# Reading a minibinder's interface with Abitram

The target is Protein Abitram, from Boreoeutheria: MANEPETPVAASAAEPAVPSLVDRYFTRWYKADVKGKLCQDHCILQHSNRICVTLLSGSHVVLQSGKAIKSISYQISTNCSRLQNKVSGKFKRGAQFLTELAPLCKIYCSDGEEYTISSCVRGRLMEVNENILHKPSILQEKPSTEGYIAVVLPKFEESKSITEGLLTQKQYEEVMVQRINATTATS

The starting design is a 63-residue minibinder: SKYFPDKLTSEEVTIQLFIAILGGQSYEWAKDLYDVLKKQEPSLDPVQKSFLQELKNMVEAMQ

Predicted structure:
């Protein structure tokens, strides 16, 4: 234990000693290049009770400098919306079943680019984040917390397979390093 | 309450507590959730009770 006073030690190690609420209750998993689209990366928060939360990775192309979001929509197509029915004040959680590549929302950027965000988790759609519809900047400012996309509940019998195609934090960092090396090498 | 029914199922409790932990909800939303769940507290499992304490702390910090 460091003898230098227990005054607030500014070392970054102090933060690892007291993890955030998200990190205390969830394990982070990543899916890189979703649907083969370079740098369209997702983060999946997983709780031990099966609940999963789909996020954008902070490295997702839509979150990079110079991207301006015009609007976000949970209307996937004319006949498919991920919005929950709130008529009479009740929620209709779990009515929609998602495959791993099921679209959750579309992000329309001011440059005319359009990004479809996939679930990356097979299961029942339990909740979507309606706040990002009203204030899309939340997605860019706090993508791993307040800017979450959706809450998905996998089937109990599939709980072991949920992470089979996903990367740990360390593995994802290795992907990021490989991207930098490939850019520099120009091979 | 304005945001929730008088009683939530166990699955609903877990989902709403996770959403609360992610942050970004209004004080009124968070307070309503806490008030509903406080009434159900005897029926919550230990993990849910731990999350409820975190929600209580968050609500108090928002005041």
């Amino acid at each position: 234990m460091a003898n230098e006073p227990e005054t607030p030690v500014a070392a970054s190690a102090a933060e690892p000693a007291v993890p955030s609420l998200v990190d205390r209750y969830f394990t982070r998993w990543y899916k890189a290049d979703v649907k083969g689209k370079l740098c369209q990366d997702h983060c999946i928060l997983q709780h031990s009770n099966r609940i999963c939360v789909t996020l954008l990775s902070g490295s997702h192309v839509v979150l990079q400098s110079g991207k301006a979001i015009k609007s976000i929509s949970y209307q996937i197509s004319t006949n498919c919306s991920r919005l929950q029915n709130k008529v009479s004040g009740k929620f209709k959680r779990g009515a929609q079943f998602l495959t791993e590549l099921a679209p959750l929302c579309k992000i329309y950027c001011s440059d005319g680019e359009e990004y479809t965000i996939s679930s990356c988790v097979r299961g029942r759609l339990m909740e979507v984040n309606e706040n990002i519809l009203h204030k899309p900047s939340i997605l860019q400012e706090k993508p791993s917390t307040e800017g979450y996309i959706a809450v998905v509940l996998p089937k109990f019998e599939e709980s072991k397979s949920i992470t089979e195609g996903l990367l740990t934090q360390k593995q994802y960092e290795e992907v990021m390093v490989q991207r930098i090396n490939a850019t520099t090498a120009t091979s | 309450s304005k945001y929730f029914p008088d009683k939530l199922t166990s699955e609903e409790v877990t989902i709403q507590l996770f959403i609360a932990i992610l942050g970004g909800q209004s004080y009124e939303w968070a307070k309503d959730l806490y008030d509903v769940l406080k009434k159900q507290e005897p029926s919550l499992d230990p993990v849910q009770k731990s999350f409820l304490q975190e929600l209580k702390n968050m609500v108090e910090a928002m005041q």

The site combines nonpolar target side chains (L21, F26, I51, M126) with the rings of Y25, H47 and Y148 and charged residues such as R24 and E127. The binder's first helix supplies most of the starting contacts, through E11, T14, I15, F18, I19, I21 and L22. Its third helix brings F51 and E54 against target Y25.

Every structure here is computed, and every binding outcome is inferred from those models rather than measured.

## 1. F18→W

Could F18→W weaken the interaction with the target? Yes, it is predicted to weaken it.

In the first helix, binder F18 rests against target F26, H47, N49 and I51. With tryptophan there, the binder has no reliable modelled placement, so new contacts cannot be read. The double ring may be too bulky for this spot. The starting design remains the running best.

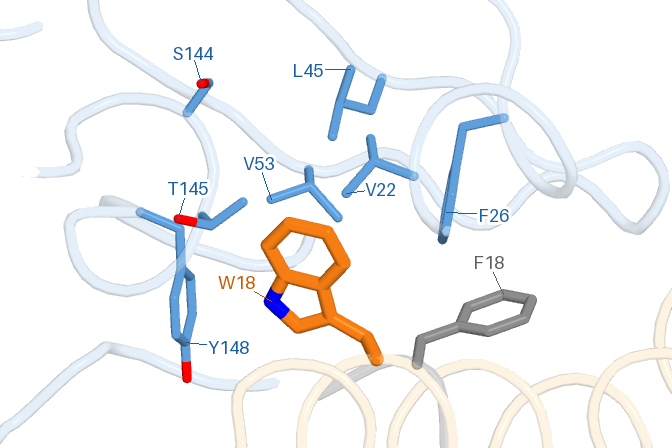
F18→W, with the old side chain in gray, the new one in orange, and target residues including F26, L45 and V53 in blue. In every panel, a dashed line is a polar contact in that particular model; the text follows the consensus of the predictions, so the two can differ.

## 2. L22→R

Can the L22→R mutant out-bind the running best? No, it is predicted to fall short.

Binder L22, at the end of the first helix, lies against target Y148. The mutant's position on the target is uncertain. A long, charged arginine is plausibly a poor substitute for leucine's compact nonpolar surface, and the change is dropped.

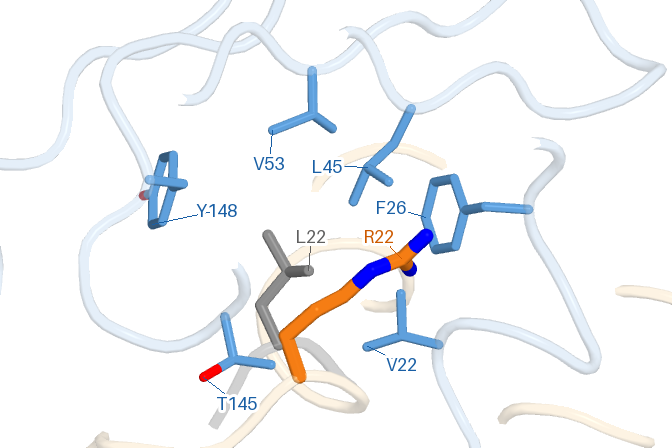
L22→R laid onto the earlier design's pose, near target V53, T145 and Y148.

## 3. I19→R

True or false: compared with the running best, I19→R changes binding very little? True; predicted binding is about the same.

Binder I19, in the first helix, touches target E127 and Y148. Arginine gives up Y148 but stays against E127 and forms a salt bridge with it. Binder E11 also gains a salt bridge to target K92, and binder I21 reaches target V22. The gains and the loss may roughly cancel. The running best keeps I19.

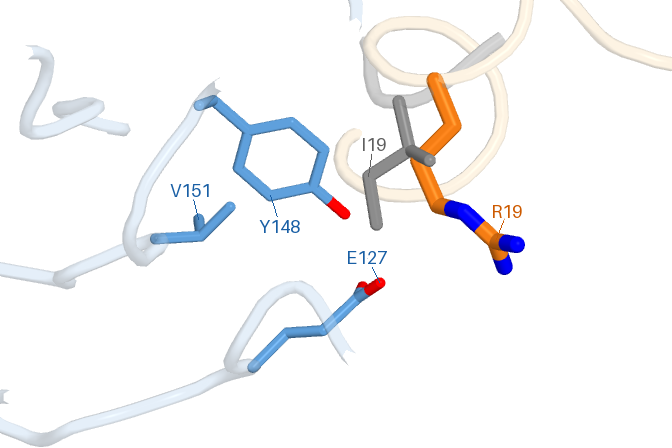
I19→R beside target E127, Y148 and V151.

## 4. F51→M

Does F51→M reduce the binder's affinity for the target? No, it raises the predicted affinity.

In the third helix, binder F51 contacts target Y25 and H47. Methionine retains only Y25, while binder Q16 gains a hydrogen bond to target E127. A slimmer, more flexible side chain may let the helices settle better against the site. This mutant becomes the running best, and M51 is carried forward.

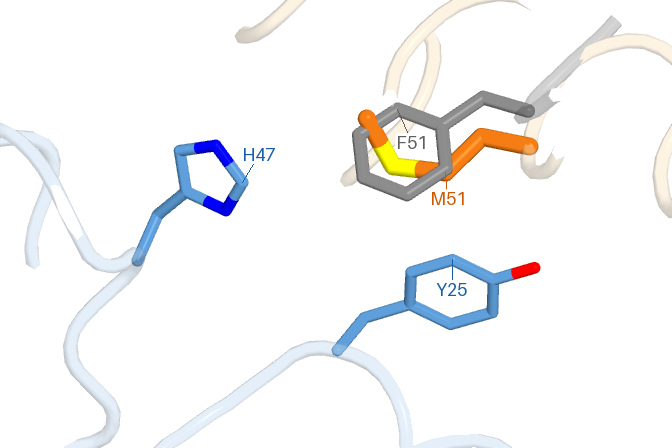
F51→M beside target Y25 and H47.

## 5. I19→M

Does the I19→M mutant show enhanced affinity over the running best? No, its computed affinity is greatly diminished.

In the running best, binder I19 now sits against target E127 and V151. Methionine contacts target Y148 instead. Binder F18 trades target H47 for V53, and binder L22 loses its backbone hydrogen bond to target E146. Methionine seems to lose isoleucine's fit without offering the salt bridge that may have compensated with arginine. I19 stays.

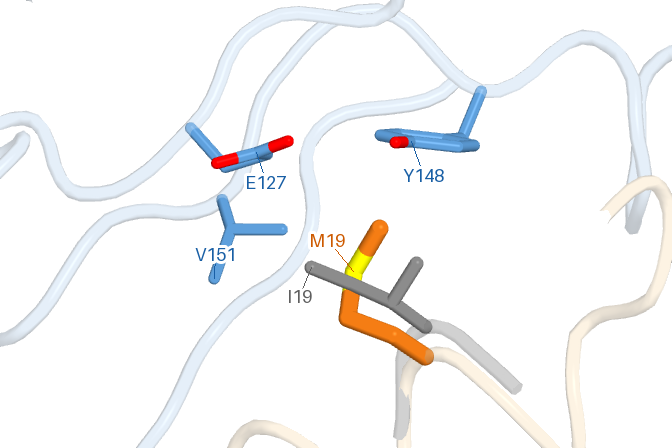
I19→M with target E127, Y148 and V151.

## 6. L22→E

How does binding fare with L22→E? It is predicted to be severely impaired.

Binder L22 nestles among target V53, T145 and Y148, with a hydrogen bond between its backbone and that of target E146. Glutamate keeps T145 but otherwise turns to target V22, touching it and hydrogen-bonding to its backbone. The binder shifts, and its F18 leaves target H47 and I51. Together with the arginine result, this suggests that the position suits a nonpolar side chain better than either charge. Leucine is retained.

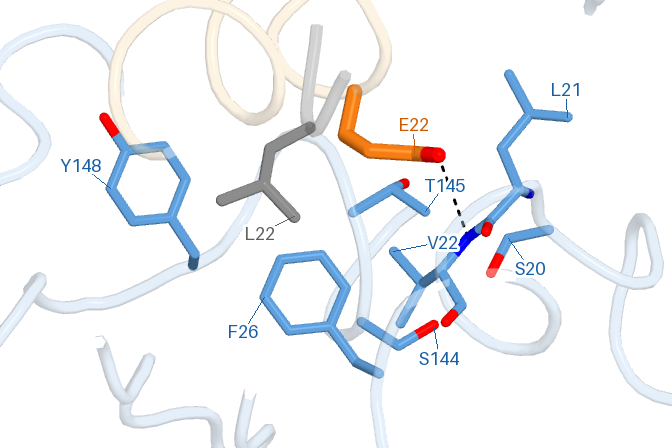
L22→E among target residues including V22, T145 and Y148.

## 7. E54→Y

Could E54→Y weaken the interaction with the target? Yes, weaker binding is expected.

Binder E54, in the third helix, lies against target L21 and Y25 and forms a salt bridge with target R24. Tyrosine keeps these neighbours and hydrogen-bonds to R24. That neutral bond probably cannot fully replace the attraction between opposite charges. The change is not kept.

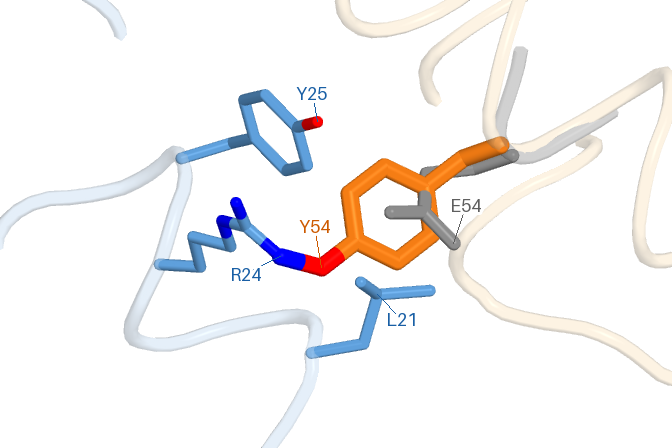
E54→Y beside target L21, R24 and Y25.

## 8. E54→F

Can the E54→F mutant out-bind the running best? No, its predicted binding falls far short.

Phenylalanine touches only target L21, losing glutamate's contact with Y25 and its salt bridge to R24. Elsewhere, binder Q16 loses target E127, and binder F18 loses target H47 and I51. Without tyrosine's hydroxyl, the ring offers R24 no comparable hydrogen bond, which may explain the larger setback. E54 remains.

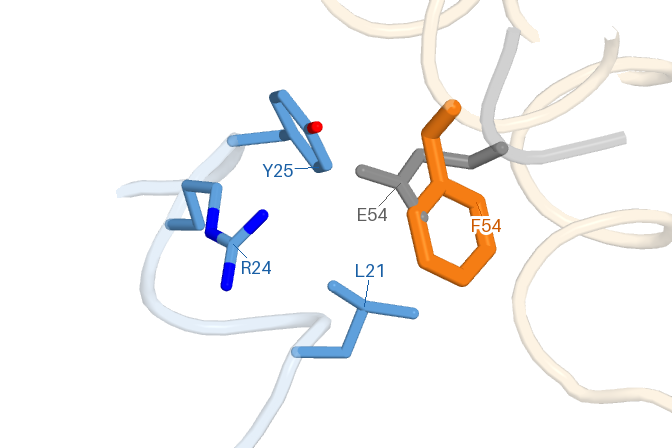
E54→F with target L21, R24 and Y25.

## 9. S50→M

True or false: compared with the running best, S50→M changes binding very little? False; modelled binding deteriorates sharply.

Binder S50, in the third helix, hydrogen-bonds to target Y25 through both its backbone and its side chain. The mutant yields no trustworthy arrangement of the complex. Losing the hydroxyl, adding bulk, or both could be responsible. Serine stays.

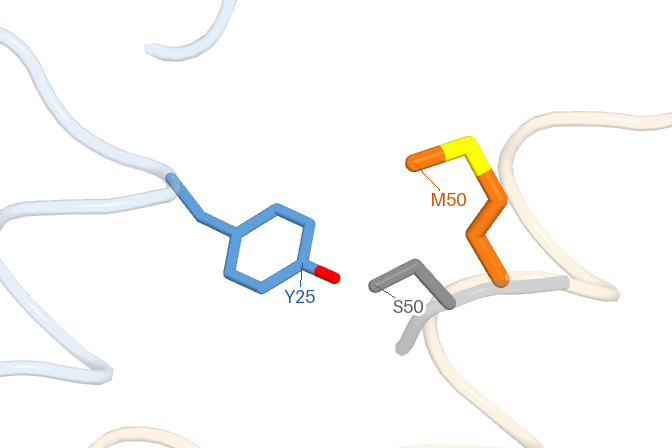
S50→M next to target Y25.

## 10. I21→L

Does I21→L reduce the binder's affinity for the target? Yes, it reduces the predicted affinity.

Binder I21, in the first helix, leans on target L21 and Y25. The new leucine only grazes target L21. Binder Q16 also loses its hydrogen bond to target E127, and binder F18 loses target I51. Since isoleucine and leucine are isomers, the location of the branch likely matters here. The running best is unchanged.

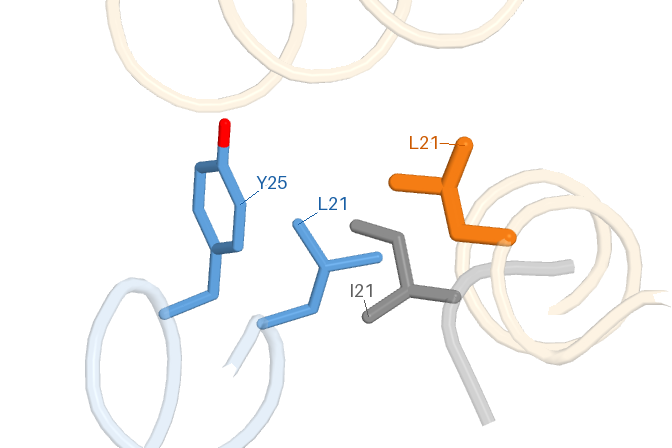
Binder I21→L beside target L21 and Y25.

## 11. I19→E

Does the I19→E mutant show enhanced affinity over the running best? No, its expected affinity is much lower.

Where binder I19 fits against target E127 and V151, glutamate brings a negative charge close to that of E127. It touches and hydrogen-bonds to target Y148, but the binder moves, separating its Q16 from target E127 and its F18 from target H47 and I51. Charge repulsion is a likely contributor, consistent with the earlier tolerance of arginine. The change is discarded.

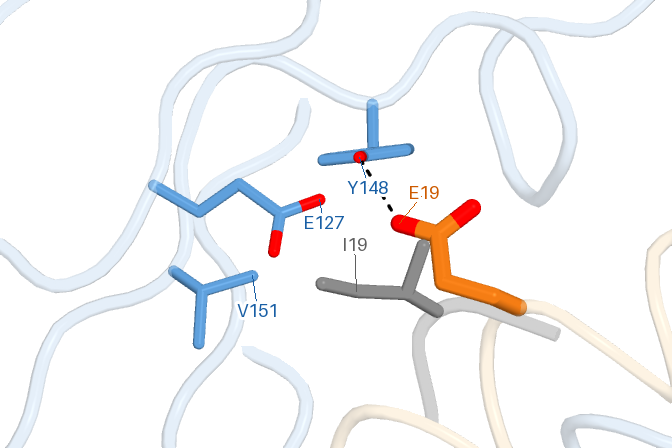
I19→E near target E127, Y148 and V151.

## 12. M51→W

What is the binding outcome of M51→W? Predicted binding is heavily impaired.

Binder M51 rests on target Y25, whereas the tryptophan mutant cannot be placed on the target with confidence. Methionine outranks both phenylalanine and tryptophan here, suggesting limited room for a rigid ring. M51 is retained.

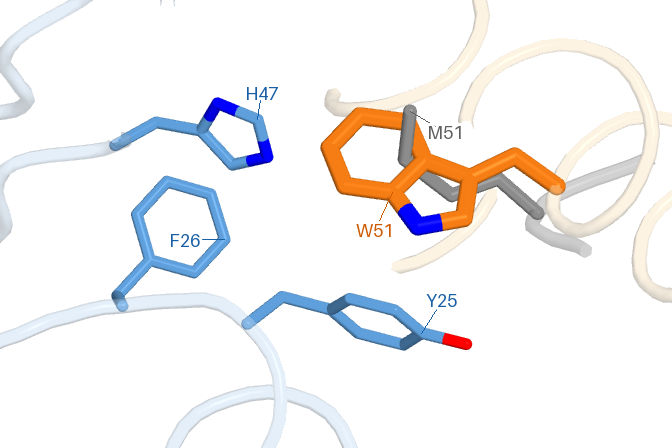
M51→W with target Y25, F26 and H47.

## 13. F18→D

Could F18→D weaken the interaction with the target? Yes, it is predicted to weaken it greatly.

Binder F18 covers target F26, H47 and I51. No dependable pose emerges for the aspartate mutant. A short, charged side chain would probably cover this largely nonpolar patch poorly, and would be costly to pull out of water. The change is dropped.

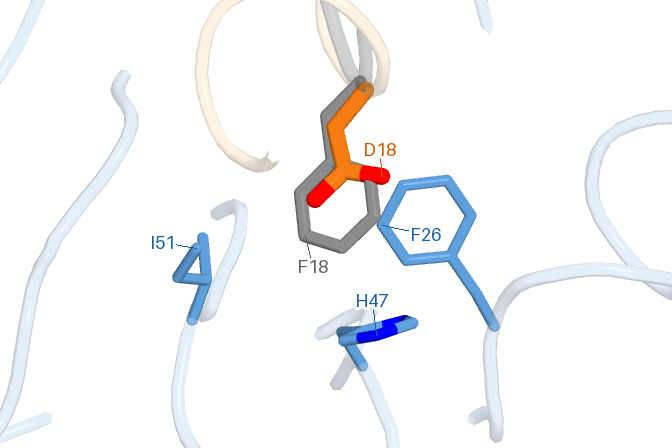
F18→D laid onto the earlier design's pose, beside target F26, H47 and I51.

## 14. E11→D

Can the E11→D mutant out-bind the running best? Yes, it is predicted to.

In the running best, binder E11 in the first helix forms a salt bridge with target R50. Aspartate makes the same bridge with a side chain one carbon shorter. It may give up less freedom of movement on binding, but the contacts alone do not explain the gain. D11 joins M51 in the new running best.

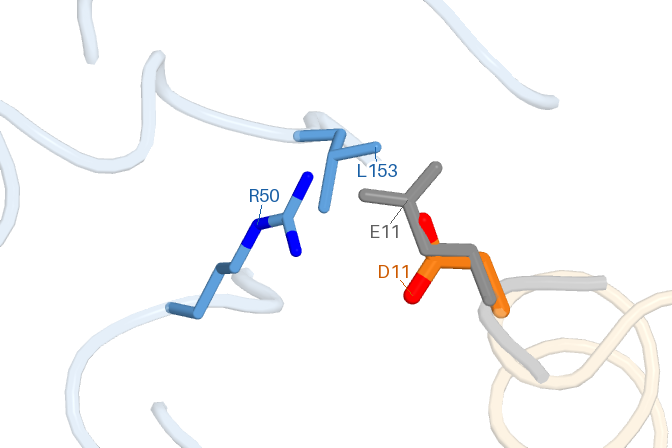
E11→D with target R50 and L153.

## 15. G23→R

True or false: compared with the running best, G23→R changes binding very little? False; computed binding is far worse.

Binder G23, in the loop after the first helix, just brushes target E146. Arginine reaches target N131, and the binder is displaced: its F18 loses target H47 and I51, and its I21 loses target Y25. The loop may depend on glycine's small size or its unusual range of backbone angles. Glycine stays.

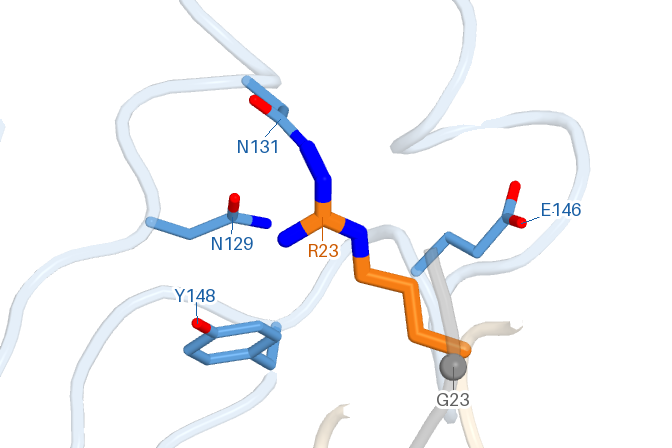
G23→R among target N129, N131, E146 and Y148.

## 16. F18→I

Does F18→I reduce the binder's affinity for the target? No, it raises the predicted affinity by a wide margin.

Isoleucine keeps phenylalanine's contacts with target F26, H47 and I51. Around it, binder T14 and M51 gain contact with target H47, and binder L22 with target V53. A compact nonpolar side chain seems to cover the patch while letting its neighbours approach, which also fits the setbacks with bulky tryptophan and charged aspartate. The change is kept.

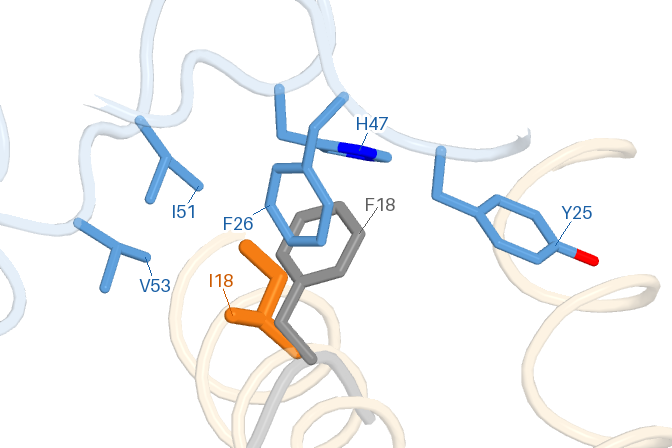
F18→I among target residues including F26, H47 and I51.

## The best design

The overall best carries E11→D/F18→I/F51→M. Its predicted binding is far better than the starting design's, and its interface is modelled with confidence.

Its sequence is: SKYFPDKLTSDEVTIQLIIAILGGQSYEWAKDLYDVLKKQEPSLDPVQKSMLQELKNMVEAMQ

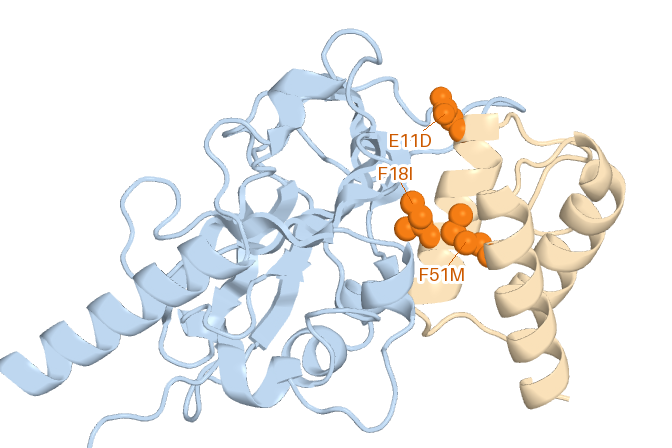
The whole final complex, with the target in pale blue, the binder in pale orange and the side chains changed by E11→D/F18→I/F51→M as orange spheres.

## What Abitram wants from a binder

The predictions favor a first helix with branched, nonpolar side chains. Binder I18 covers target F26, H47 and I51, supported by binder T14 and I15. Binder I19 meets target E127 and V151, binder I21 meets target L21, and binder L22 lies among target V53, T145 and Y148. On the third helix, flexible M51 suits target Y25 and H47.

Around this core, the models favor matched polar partners: binder D11 for target R50, binder E54 for target R24, and hydrogen bonds from binder Q16 and S50 to target E127 and Y25, respectively.

The predictions disfavor aromatic rings at binder positions 18, 51 and 54, acids at 18 and 19, either charge at 22, and long side chains in place of G23 or S50. Even methionine at 19 or leucine at 21 lowers predicted binding, so a nonpolar side chain also needs a shape that fits.